# A nanobody on the loops of a phosphotyrosine phosphatase domain

The surface this nanobody covered was made mostly of loops, with the ends of helices alongside, and it presented exposed aromatic rings among polar and charged groups. It belonged to a phosphotyrosine protein phosphatase I domain-containing protein from unclassified Deltaproteobacteria. Every structure here was computed, and every statement about binding is a prediction from a modelled interface, not a measurement.

Target sequence: MKKVIFLCLGNSCRSQMAEAFAKMYGKGIIEAYSAGARPAGYVHSHTVTVMNEVGVNLGGHTSKPIDRNFLEQMDWVVTMTRESRAVVSSLPSHIHCVHWDVDDPVFVFGKEERVLQAFRLTRDHIKKKVLALIEDIKQRD

Starting nanobody: QVQLVESGGGLVQAGGSLRLSCAASGFTISGALMAWYRQAPGKEREWVAAIFEIYGIIKYADSVKGRFTISRDNAKNTVYLQMNSLKPEDTAVYYCYVFGRYDYWGQGTQVTVSA

The predicted pose of the binder on its target:
């Protein structure tokens, strides 16, 4: 199996969604992890809500910091935040490093429905990215 | 136990100022997304301002931009809303809100702006 880690800013939303989808759809292919450049210390309640809407349970998921030594053990590092750029650019060249341009819904404010919809759009975007990544990984071996 | 207690509301003439406080207990505000909302009689609750200092985020609704300032005091675990140039349409119950981890609303404080 390939070891894949997903990085975002807080590890409270985007990278949690990615890890969960990779675990679900990449079973037998991907060993999935996540971390944050500036971890929130919790998984965002809206992340849990919108993932439950599609039958994905985030039980046991935690918000945690990036560990450089752990990154060096990965086959793939997927980042969604520029704050991890320096550490990712310093990784050994055999590690596949990918950047996903996915907006962070944590910074969307306004009416409750608008905020929740931003989390849903992010969830759906990340699902597509994860499914495409799984196919790319399969085809490289 | 998470608790949010708003204070500082009251009656003020148009053009005046008020400072609202939201004292938090049961968690540390520095790692939380804190916001102010308000609700006028017969209307939906609407967002006013938000602060998430660890990420350098401060945002305001268009209706209050330039008149209201959100801030915090980490030593007192308290979020503030400085309201200047108040208008009658600012009359509402103002709620402090933390979301992400707890999704907890305070009880609110009444602000009444007379002509």

Residues are numbered sequentially along each chain, not by an antibody scheme. At the start, the nanobody's CDR2 lay against target L9, R38, V106, F107 and F109, with CDR1 and framework residues also gathered around F109. CDR3 ran beside target Y42, H44 and S45. Each mutant was made from the best design so far, called the parent, and compared with it.

## CDR3 beside target H44, S45 and E112

The first swap was G100L, at a CDR3 glycine whose backbone hydrogen-bonded to target S45. Computed binding went down, and the starting design remained the parent. The mutant could not be placed reliably on the target, so its contacts are unknown. Glycine allows close approaches and backbone angles that other residues resist, and the loop may have needed that freedom to meet S45.

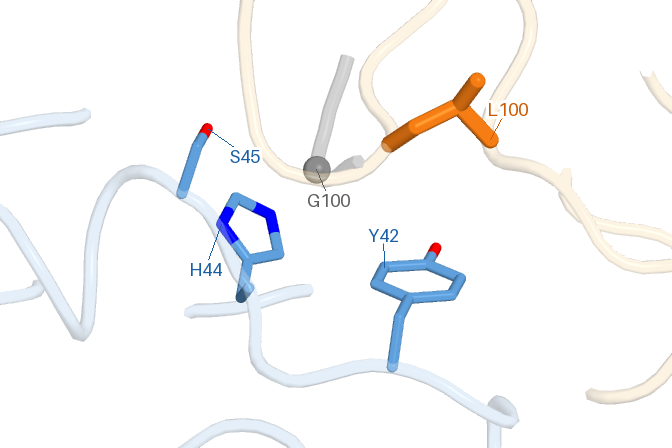
G100L laid onto the parent's pose near target Y42, H44 and S45, with the old side chain gray, the new one orange and target residues blue. In every panel, a dashed line is a polar contact in that particular model; some don't hold up in repeat predictions, and the text doesn't count them.

Next door, F99I replaced a CDR3 phenylalanine that rested against target H44 and F109. This mutant was predicted to bind more tightly and became the parent. The isoleucine touched F109 but not H44, and binder D103 lost a hydrogen bond to target S45. Those losses do not explain a gain, though a smaller aliphatic side chain may have fitted more easily than a rigid ring.

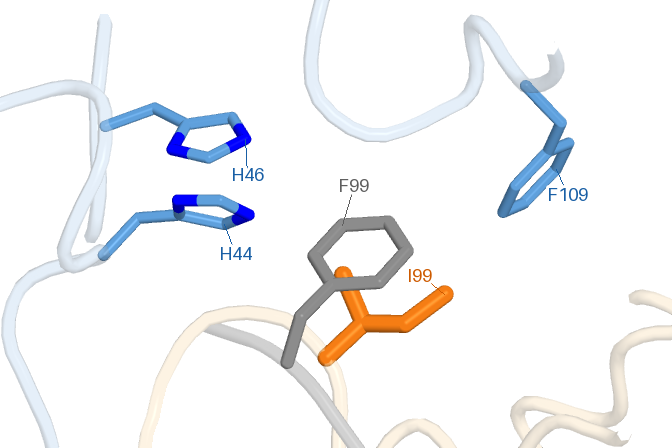
F99I beside target H44, H46 and F109.

D103K reversed the charge of a CDR3 aspartate that now had no lasting contact with the target. Computed binding went up, and the swap was carried forward with F99I. The lysine lay along target E112 and formed a salt bridge with it, so a likely repulsion had given way to attraction.

Elsewhere, the backbone of binder G31 gained a hydrogen bond to target Y42, while binder I99 left target F109. Contacts seen in the starting design also reappeared: a hydrogen bond from binder Y37 to the backbone of target G110, and a salt bridge from binder E44 to target K111.

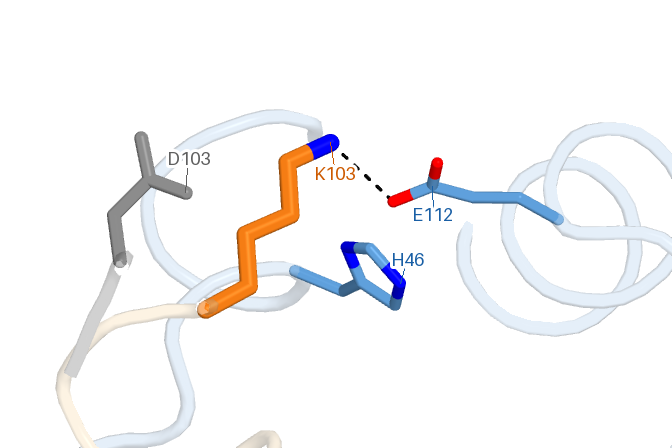
D103K with target H46 and E112.

## CDR1 and CDR3 around target Y42

G31L put a leucine in place of the CDR1 glycine whose backbone bonded to target Y42. Predicted binding was essentially unchanged, so the parent stayed. The leucine kept that hydrogen bond and added no contact, which suggests there was room for a side chain but little for a hydrophobic one to bury itself against.

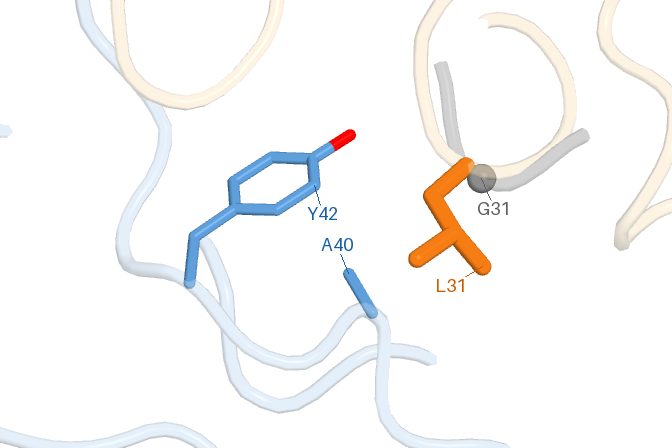
G31L near target A40 and Y42.

In CDR3, R101H exchanged an arginine that leaned on the same target tyrosine. The mutant was predicted to bind about as well as the parent and was not kept. Histidine still touched Y42, although binder I99 lost a contact with target S45. Arginine's full length was apparently not required.

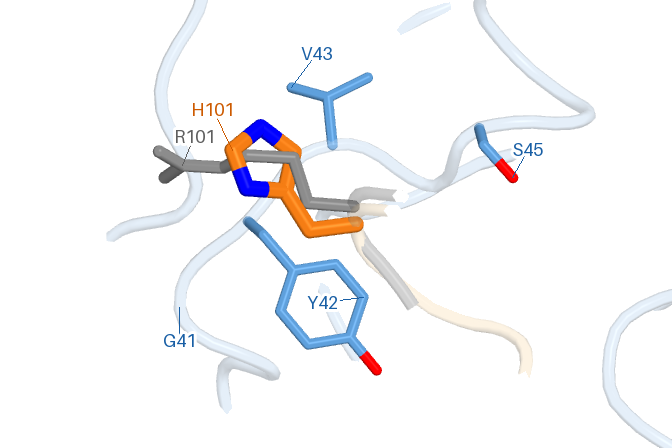
R101H with target G41, Y42, V43 and S45.

G31N returned to the CDR1 glycine and its backbone bond to target Y42. Computed binding rose, giving a parent that carried G31N/F99I/D103K. The asparagine made the same backbone bond and nothing new, so the contacts leave the gain unexplained. Since leucine had made no difference, a small polar side chain may have suited this spot in a way that bulk alone did not.

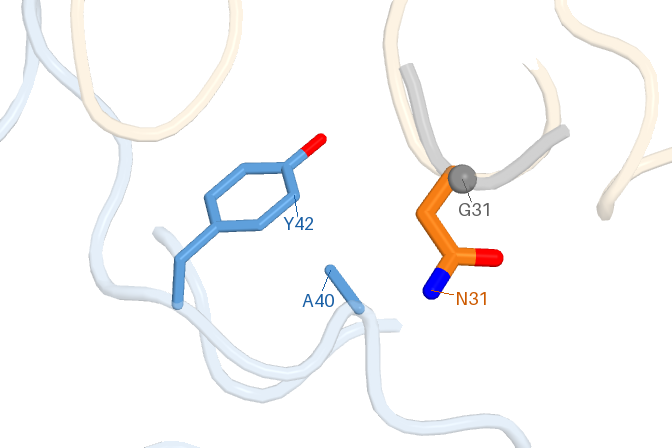
G31N near target A40 and Y42.

## CDR3 opposite target E112

K103N put a neutral amide in place of the lysine that lay along target E112 and paired with its charge. The mutant was predicted to bind more weakly, and the lysine was retained. Asparagine only grazed target S45 and H46. Binder G100 gained a backbone hydrogen bond to S45, while binder I99 lost contact with that serine. The missing salt bridge was the likeliest cost, as asparagine has neither the charge nor the reach of lysine.

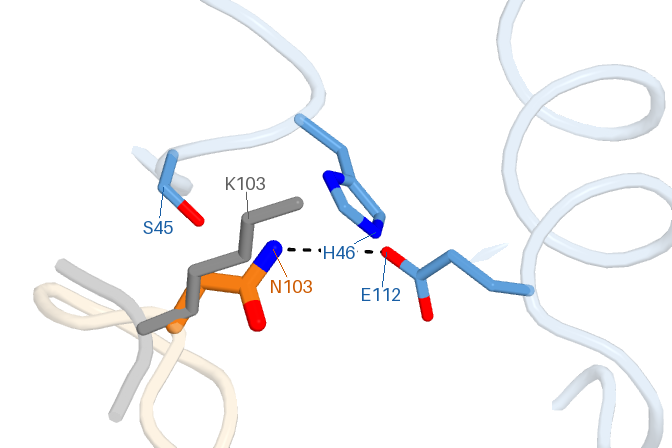
K103N with target S45, H46 and E112.

## CDR2 over target R38, F107 and F109

Y55R changed a CDR2 tyrosine that sat against target L9, R38 and F107 and hydrogen-bonded to the backbone of R38. Computed binding fell sharply, and the swap was dropped. The nanobody shifted on the target. Its new arginine still touched L9, and it formed a hydrogen bond with target T81 and a salt bridge with target E83, but it also came close to the positive charges of target R14 and R82.

Other contacts rearranged too: binder N31 bonded to target R38 instead of Y42, and binder Y37 lost its bond to target G110. The new polar contacts probably could not repay the lost aromatic packing and the nearby like charges.

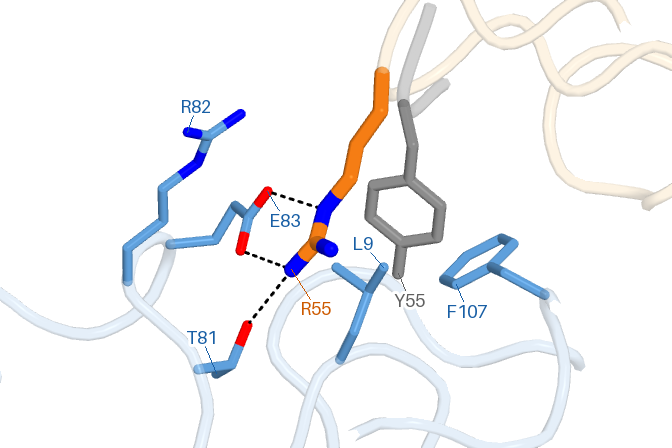
Y55R, with the parent laid onto the mutant's pose, among target L9, T81, R82, E83 and F107.

Further along CDR2, I57P replaced an isoleucine that spanned target F107 and F109. The prediction was for much weaker binding, so the parent stood. Proline reached only F107. Binder F52 picked up contact with F109, but hydrogen bonds were lost from binder N31, Y55 and Y97 to target Y42, R38 and E112, respectively. Proline offers less hydrophobic reach and constrains the backbone, which may have disturbed how the whole nanobody sat.

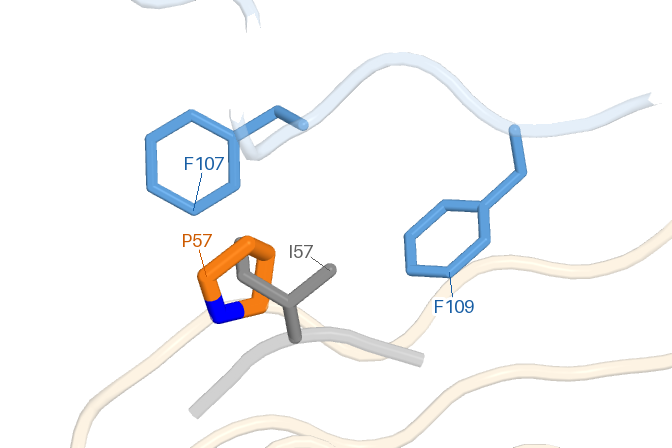
I57P against target F107 and F109.

## CDR3 from target E112 across to Y42

K103D put the original aspartate back in place of the lysine paired with target E112. Computed binding went down steeply, and the parent kept its lysine. The aspartate found no stable partner. Binder I99 regained target F109, but binder N31, Y37 and Y97 lost their hydrogen bonds to the target. Position 103 thus ran from positive through neutral to negative in order of falling predicted binding, as would be expected if the charge of E112 set the preference.

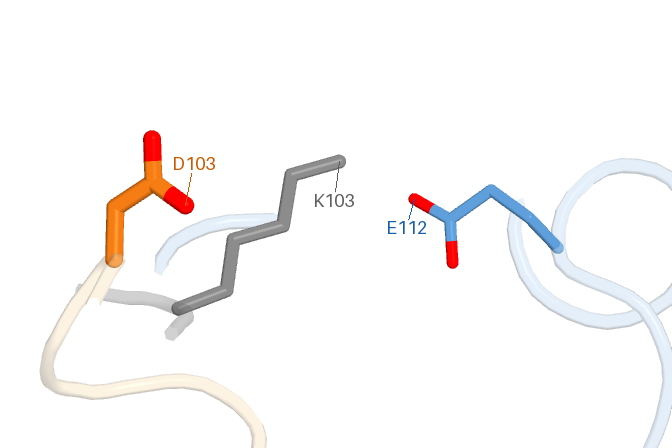
K103D opposite target E112.

R101K substituted lysine for the CDR3 arginine resting on target Y42. Computed binding held about level, and arginine stayed in the parent. The lysine lay against Y42 as well, with no changes elsewhere, suggesting that another flexible, positive side chain could do the same job.

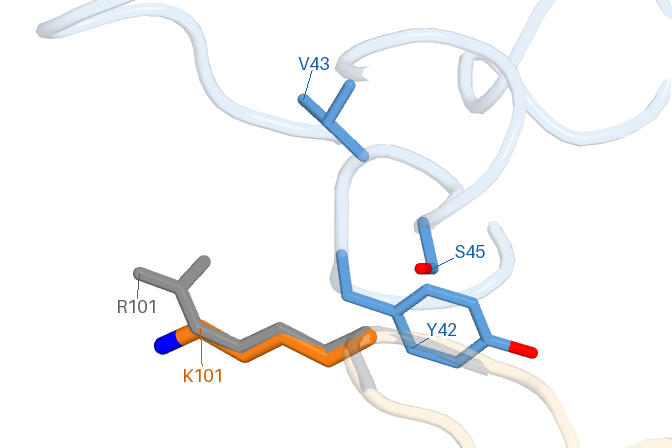
R101K beside target Y42, V43 and S45.

With R101W, a large aromatic side chain took that arginine's place against target Y42. This mutant was predicted to bind far more weakly and was set aside. Tryptophan still touched Y42, and contacts appeared elsewhere, including binder V98 with that tyrosine. However, binder N31 lost its bond to Y42, and framework residues Y37 and W47 both let go of target G110. The nanobody may have accommodated the ring at the expense of its fit elsewhere.

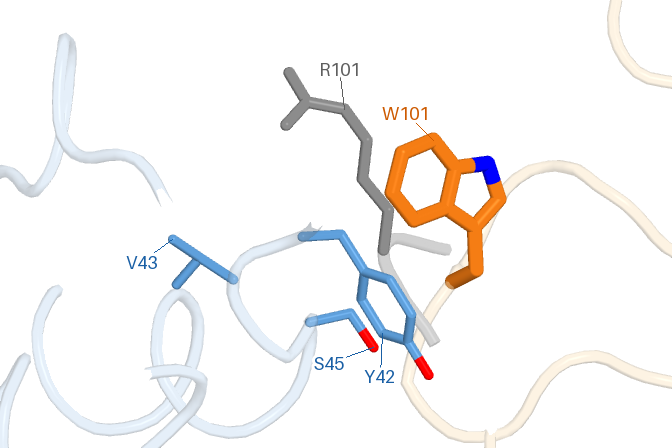
R101W beside target Y42, V43 and S45.

R101V placed a short, branched side chain where the arginine had met target Y42. Computed binding dropped a long way, leaving the parent unchanged. Valine kept the Y42 contact, and the backbone of binder I99 gained a hydrogen bond to that residue. Binder N31 and Y37 lost their hydrogen bonds, and binder F52 parted from target V106. Because valine is small, excess bulk could not be the only difficulty at this position.

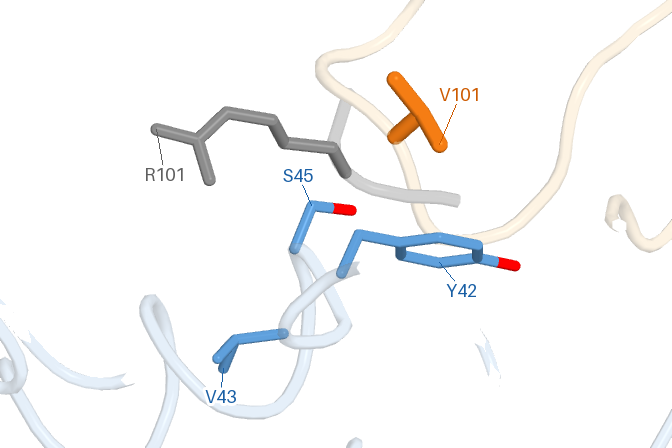
R101V beside target Y42, V43 and S45.

R101Y swapped the same arginine, lying on target Y42, for a tyrosine. Much weaker binding was predicted, and the swap was not carried forward. The new ring touched Y42, while binder Y97 lost its bond to target E112 and binder I99 lost contact with target S45.

Every residue tried at position 101 touched Y42, so that contact could not account for the differences. Arginine, lysine and histidine are all polar and able to carry positive charge, although histidine is often neutral. That shared character may be what set them apart from the more hydrophobic tryptophan, valine and tyrosine.

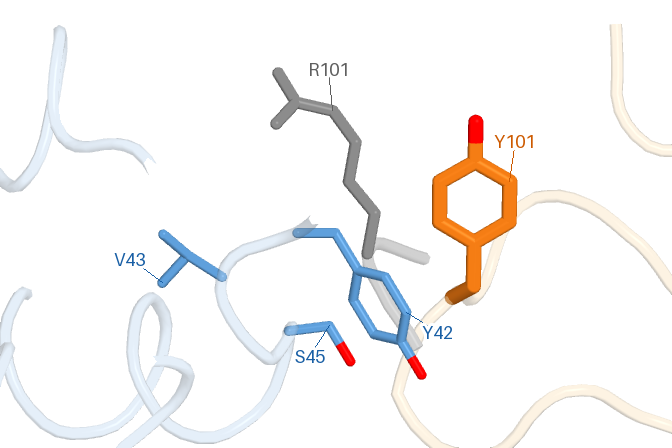
R101Y beside target Y42, V43 and S45.

## CDR3 against target H44 and H46

I99Y replaced the CDR3 isoleucine, which in this parent nestled against target H44, S45 and H46. Computed binding went down by a wide margin, and isoleucine was retained. The tyrosine touched target H44, H46 and V115 and hydrogen-bonded to the backbone of target V108, while binder G100 gained a backbone bond to target S45. These contacts do not explain the drop. Both phenylalanine and tyrosine fared worse than isoleucine here, which suggests that an aromatic ring was an awkward fit even when it found partners.

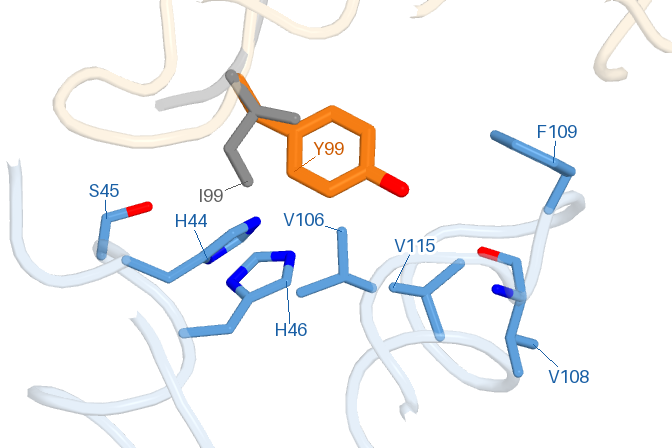
I99Y among target H44, S45, H46, V106, V108, F109 and V115.

## The whole interface

The best design was G31N/F99I/D103K. It was predicted to bind far more tightly than the starting nanobody, and its interface was modelled with confidence.

Final nanobody: QVQLVESGGGLVQAGGSLRLSCAASGFTISNALMAWYRQAPGKEREWVAAIFEIYGIIKYADSVKGRFTISRDNAKNTVYLQMNSLKPEDTAVYYCYVIGRYKYWGQGTQVTVSA

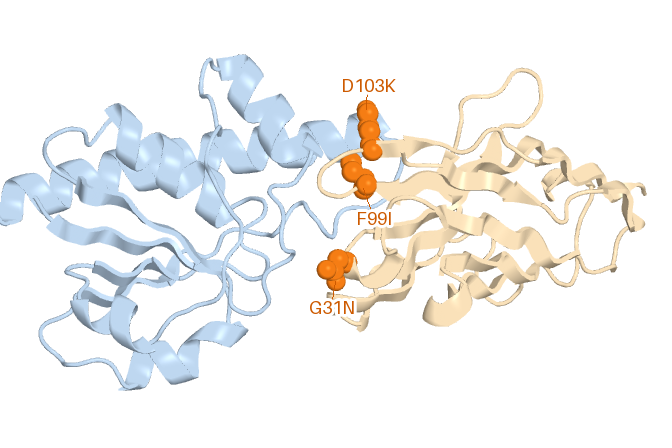
The final complex, with the target pale blue, the nanobody pale orange and the side chains of G31N/F99I/D103K as orange spheres.

The predictions favored a binder that covered target V106, F107 and F109 with largely hydrophobic side chains, supplied here by L33, W47, A50, F52, Y55 and I57. Of these, only Y55 and I57 were varied, and each was strongly preferred to its replacement. In CDR3, the predictions favored an aliphatic isoleucine at 99, a glycine at 100 against target S45, a polar residue able to carry positive charge at 101 beside target Y42, and a lysine at 103 to pair with target E112. In CDR1, asparagine at 31 did better than glycine or leucine.

The choices to avoid, by the same predictions, were arginine at binder position 55, proline at 57, aromatic rings at 99, leucine at 100, hydrophobic side chains at 101, and a neutral or especially an acidic residue at 103. Added positive charge was favored where it met target E112, but not where it came with a shifted pose and the target's own arginines close by.